A phenylalanine in a loop of the target stands out at this site, with both a strand and the helix of the binder gathered around it. The target is a polynucleotide kinase PNKP phosphatase domain-containing protein from Sutterellaceae, and the binder is a 63-residue minibinder. All structures and binding outcomes here are computed predictions, and none comes from an experiment.

Target sequence: MIRRKPQAIIFDLDGTLCDCEHRVHFMRERPKRREEFHSACVFDKVVPACKALIDMAEEKGIKVILLSARPARFKPQTEEWLTKNKIHYDQLILSHYPELSDPDYKLKMYRELIEPFTEVLFTVDDRDSVVQMWRDNAITCLDIAGNHFS

Starting binder: MADFRVRRRKRKGGDDYLSIQARLDGRLVDHPPLPASEFPGADDEVVDEEEYTAEELARLLRR

That phenylalanine is target F117, initially surrounded by binder F4, P33, L57, A58 and L61. Binder L24, D25 and R27 meet a patch that includes target H96, Y97, K108 and L113. Each replacement is made in the best design so far.

## L24F

What happens when a leucine in the binder's second strand becomes phenylalanine?

L24F is predicted to impair binding severely. The leucine rests against M109, E112 and L113 on a target helix, whereas the phenylalanine design cannot be placed reliably on the target. A rigid, larger ring may not fit where the branched chain does.

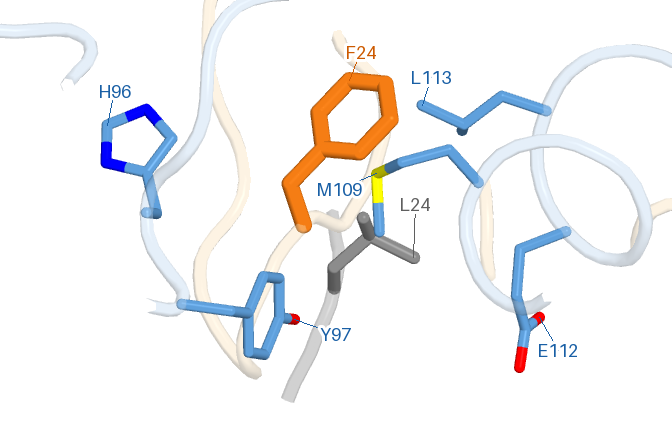
L24F overlaid on the earlier pose, with the old side chain gray, the new one orange, and target H96, Y97, M109, E112 and L113 blue. Each close-up shows one of several predicted models, with close polar atoms joined by dashes; the description keeps to bonds found in a majority of the models.

## R63I

How does the binder fare with isoleucine at its C-terminus?

R63I is far inferior by the score. Binder R63 only grazes target R3, yet without it the position of the whole binder becomes uncertain. So faint a contact does not explain so large a setback.

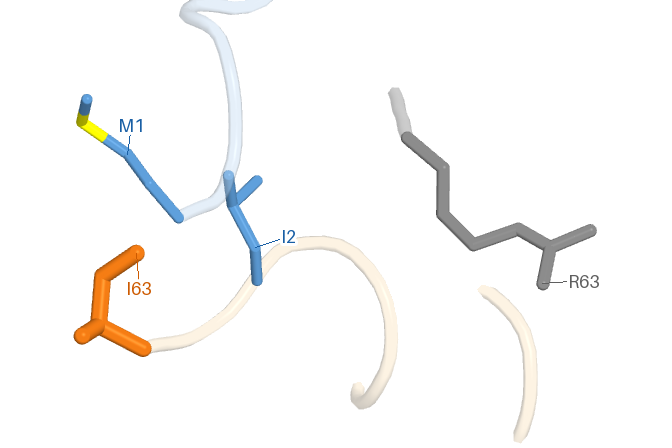
R63I overlaid on the earlier pose, near target M1 and I2.

## D30A

What comes of trimming an aspartate in the binder's third strand to alanine?

D30A underperforms in silico. The aspartate lies against target K75, and the alanine design has no dependable predicted placement. A negative side chain suits a neighbouring lysine, so the loss of that attraction is a plausible cause.

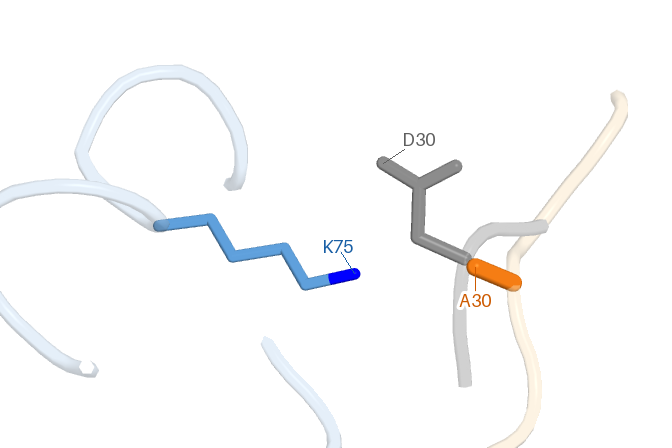
D30A beside target K75.

## R27P

What does proline do in place of an arginine on the same strand?

The R27P design is expected to be a much weaker binder. Binder R27 leans on target H96, while with proline no convincing complex emerges. Proline removes a long, charged side chain and also the backbone NH that strands use for pairing, and either loss could matter.

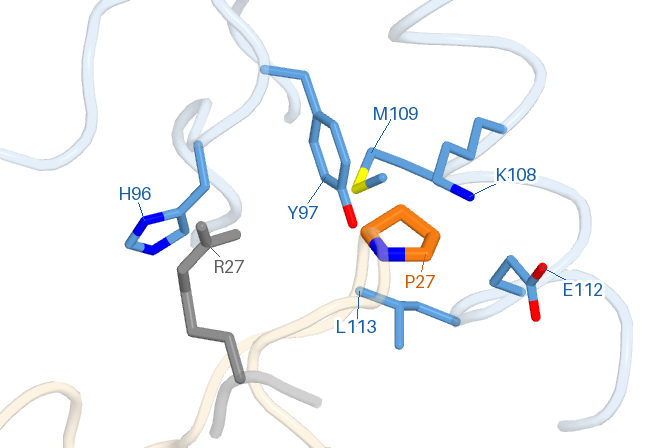
R27P superimposed on the earlier pose, with target H96, Y97, K108, M109, E112 and L113.

## F39P

How does proline do as a replacement for phenylalanine in a binder loop?

F39P outperforms the starting design in silico and is carried forward. Neither residue keeps a steady hold on the target, so direct contacts do not account for the gain. Proline may restrict the loop to a useful shape, though that is conjecture.

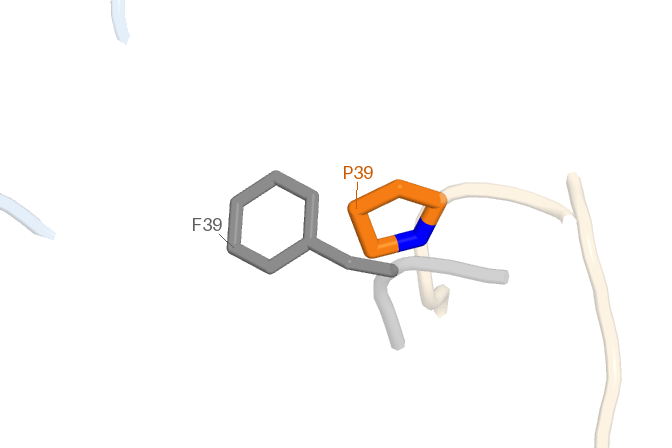
F39P, with no target residue near enough to be drawn.

## A58R

What if a small residue on the binder's helix becomes arginine?

A58R is predicted to be harmful relative to the F39P design. The alanine sits against target F117. Arginine keeps that contact and also reaches target K5, but binder R62 loses its own contact with K5. The new side chain may displace its neighbour while bringing extra positive charge close to a lysine.

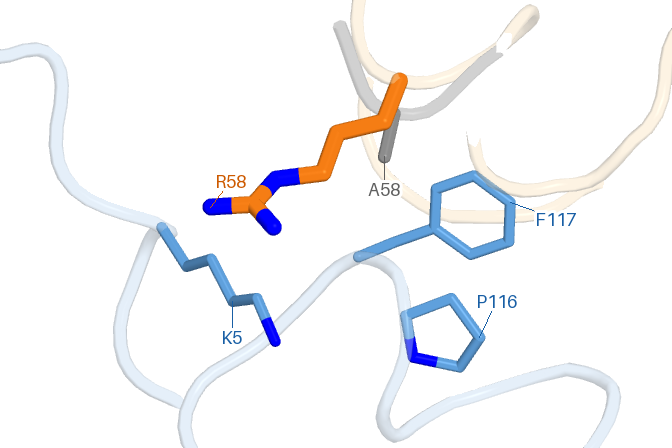
A58R with target K5, P116 and F117.

## H31S

What is the effect of exchanging a histidine in a binder loop for serine?

H31S underperforms by a wide margin in silico. In the best design so far, H31 nestles against target I93 and L113 and hydrogen-bonds to the backbone of L94. With serine, the binder's placement is unresolved. Serine can form hydrogen bonds too, but it is probably too short to supply the ring's reach and surface.

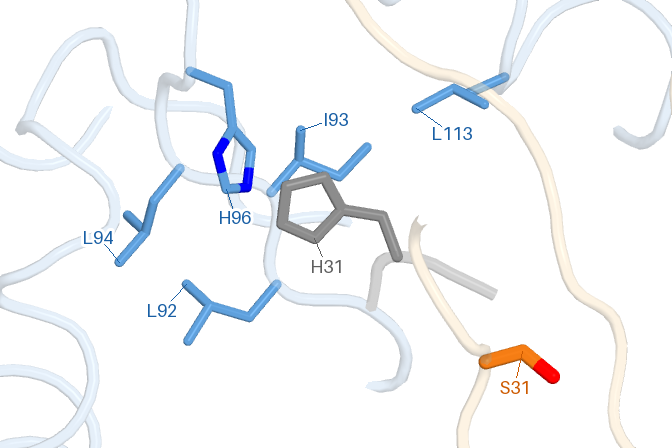
H31S laid onto the earlier pose, with target L92, I93, L94, H96 and L113.

## F4Y

What does an added hydroxyl do to the phenylalanine in the binder's first strand?

F4Y is inferior by the score. Binder F4 touches both target L113 and F117. Tyrosine keeps F117 and gains a hydrogen bond to the backbone of target E112, but gives up L113, while binder L24 loses touch with target Y97. The new polar bond apparently does not repay the lost nonpolar packing.

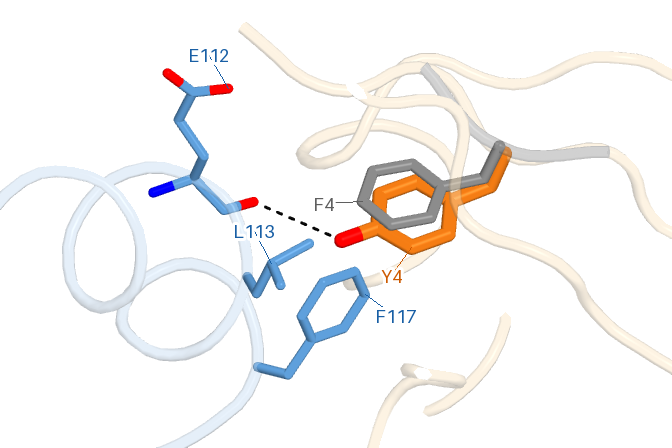
F4Y with target E112, L113 and F117.

## V29I

What happens when a valine in the binder's third strand grows by one carbon?

V29I is predicted to improve binding greatly, and it joins F39P in the best design so far. Valine contacts target H96, whereas isoleucine spans H96 and L113. It keeps the branching that suits a strand, and its extra carbon probably fills space between those residues.

The neighbours adjust as well. Binder R27 gains a hydrogen bond to the backbone of target H96 and settles against Y97. Binder L24 picks up target K108 while leaving Y97, M109 and L113, so the benefit may reflect this wider rearrangement.

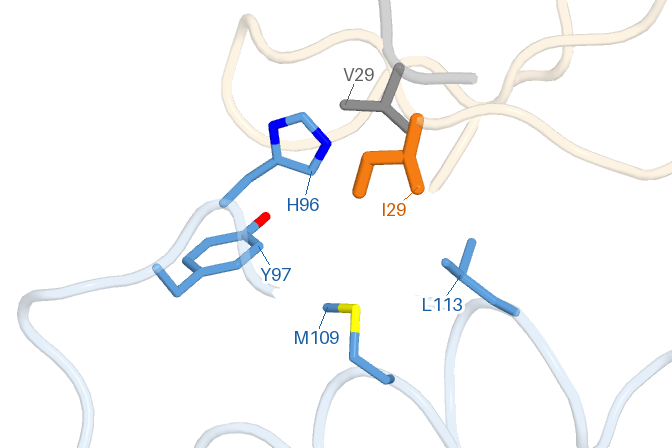
V29I with target H96, Y97, M109 and L113.

## R27G

How does the F39P/V29I design respond to glycine at binder position 27?

By the score, R27G is far inferior. The arginine now hydrogen-bonds to the backbone of target H96, lies along Y97 and forms a salt bridge with E99. Glycine has no side chain, and the design finds no trustworthy fit. Since proline also fares poorly here, the arginine side chain itself probably matters, although both replacements can unsettle a strand.

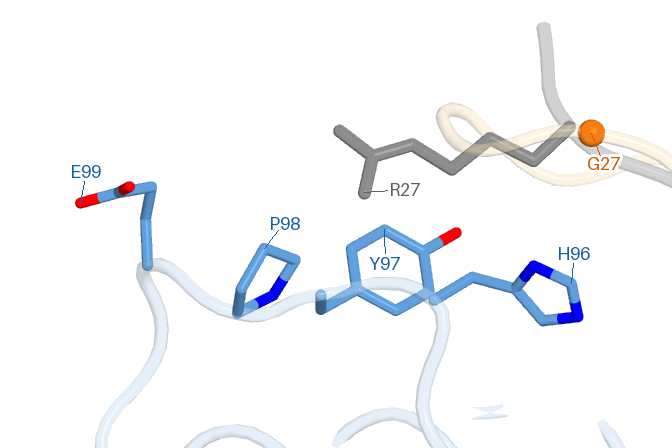
R27G with target H96, Y97, P98 and E99.

## A2K

What does lysine do in place of the alanine near the binder's N-terminus?

A2K is predicted to be very harmful. The backbone of A2 hydrogen-bonds to target E112, while lysine makes no lasting contact with the target, despite its complementary charge.

Elsewhere, binder R27 loses its salt bridge with target E99, binder L24 leaves target K108, and binder I29 leaves target L113. New contacts, from binder L24 and H31 to target L113 and from binder R27 to target H96, seem not to compensate.

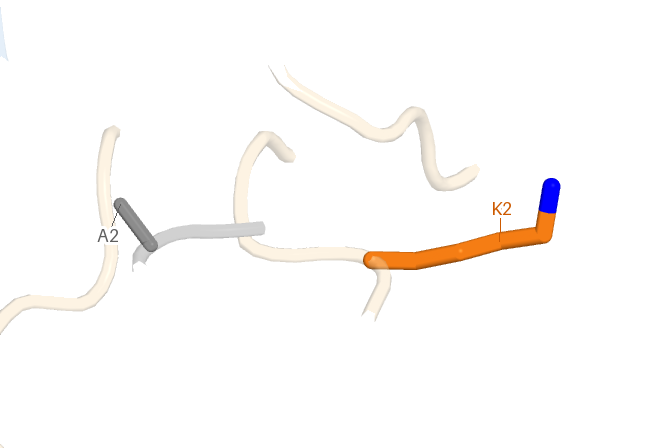
A2K with the old binder laid onto the new pose and no target residue close enough to show.

## L24F with F39P/V29I

How does phenylalanine at binder position 24 fare alongside the retained replacements?

L24F again underperforms heavily in silico. The leucine now rests on target K108 and E112, and the ring once more leaves the complex poorly defined. The same outcome with a different set of contacts suggests that phenylalanine is a poor match for the position itself.

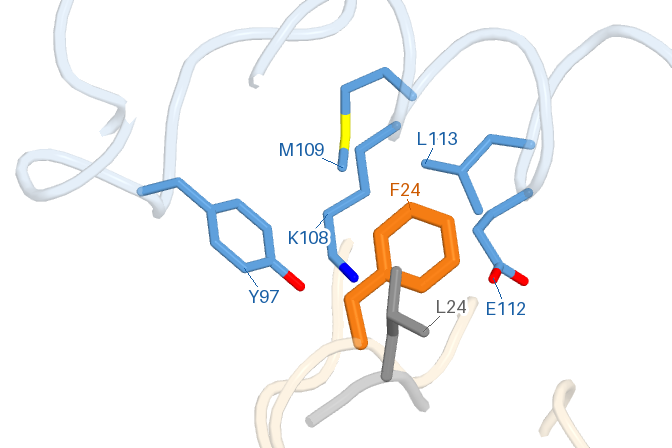
L24F overlaid on the earlier pose, with target Y97, K108, M109, E112 and L113.

## D25Y

What if the aspartate in the adjoining binder loop becomes tyrosine?

Much weaker binding is expected from D25Y. The aspartate touches and hydrogen-bonds to target Y97 and forms a salt bridge with K108. The tyrosine design cannot be positioned with confidence. Tyrosine lacks the negative charge and holds its hydroxyl much farther from the backbone, which probably spoils both pairings.

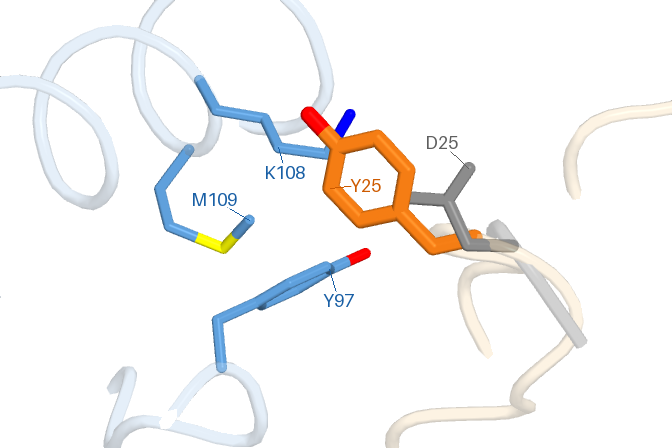
D25Y superimposed on the earlier pose, with target Y97, K108 and M109.

## F4W

What comes of putting tryptophan at binder position 4?

F4W is predicted to impair binding sharply. Like phenylalanine, tryptophan contacts target L113 and F117, but the binder's third strand loses several ties to the target: the R27 hydrogen bond to the H96 backbone, the I29 contact with L113 and the D30 salt bridge with K75.

Binder H31 gains contacts with target K75 and L92, including a hydrogen bond to the L92 backbone. As with tyrosine, a larger side chain seems to disturb the fit beyond its own position.

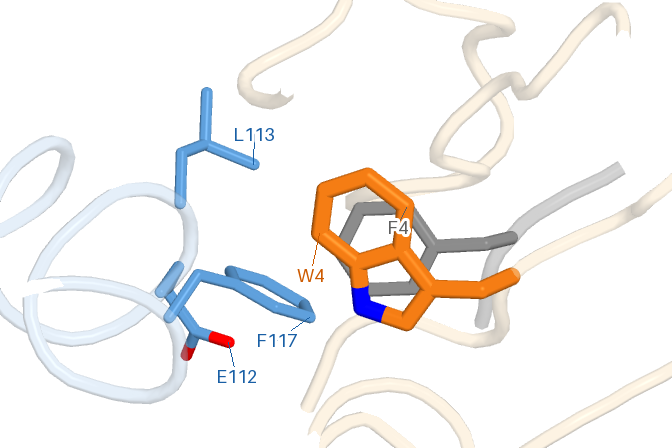
F4W with target E112, L113 and F117.

## L24H

How does histidine, a smaller and more polar ring than phenylalanine, do at binder position 24?

The L24H design is expected to be a far weaker binder. Leucine's contacts with target K108 and E112 give way to an uncertain placement. Both rings tried here fare badly, suggesting that an aliphatic chain better suits the surface of this target helix.

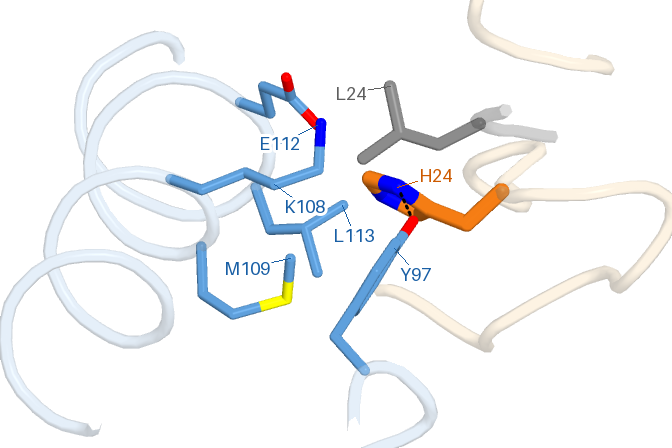
L24H with target Y97, K108, M109, E112 and L113.

## R59L

What happens when an arginine on the binder's helix becomes leucine?

R59L is predicted to be harmless, with essentially no change, and is not carried forward. The arginine has no consistent partner on the target, and leucine merely brushes target I2. This position probably lies too far toward the rim for the exchange to matter.

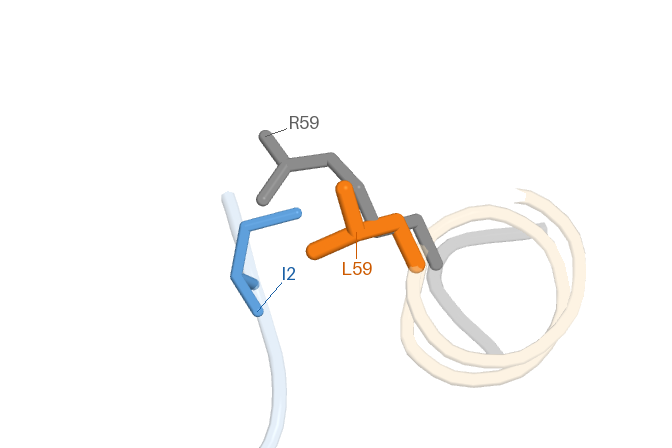
R59L beside target I2.

## The resulting binder

The best design overall is V29I/F39P, which is far superior to the start by the score and has a confidently predicted interface.

Its sequence: MADFRVRRRKRKGGDDYLSIQARLDGRLIDHPPLPASEPPGADDEVVDEEEYTAEELARLLRR

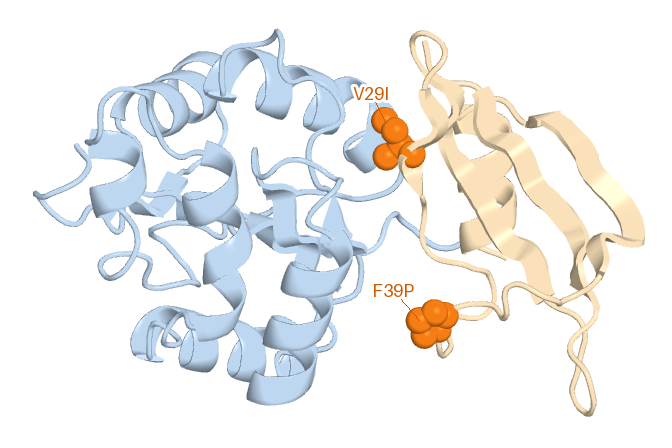
The whole final complex, with the target pale blue, the binder pale orange, and the V29I and F39P side chains as orange spheres.

So what does this target want from a binder?

The predictions favor a largely nonpolar cradle for target F117, formed by binder F4, H31, L57, A58 and L61, with binder A54 against target P116. Phenylalanine is preferred to larger aromatics at position 4, alanine to arginine at 58, and histidine to serine at 31. Nearby, they favor aliphatic side chains, with isoleucine at 29 spanning target H96 and L113, and leucine at 24 lying against target K108 and E112.

Around this packing, the predictions favor matched charges: binder D25 with target K108, binder R27 with target E99, and binder D30 with target K75. Hydrogen bonds from binder A2 to target E112 and from binder R62 to the backbone of target R3 tether the chain's ends. Binder P39 and R63 are also preferred, for reasons the contacts leave open.

The replacements to avoid, by these predictions, are rings at 24, extra bulk at 4, long positive side chains at 2 or 58, and those that strip a charged partner from 25, 27 or 30. An added contact is best judged together with what it displaces elsewhere.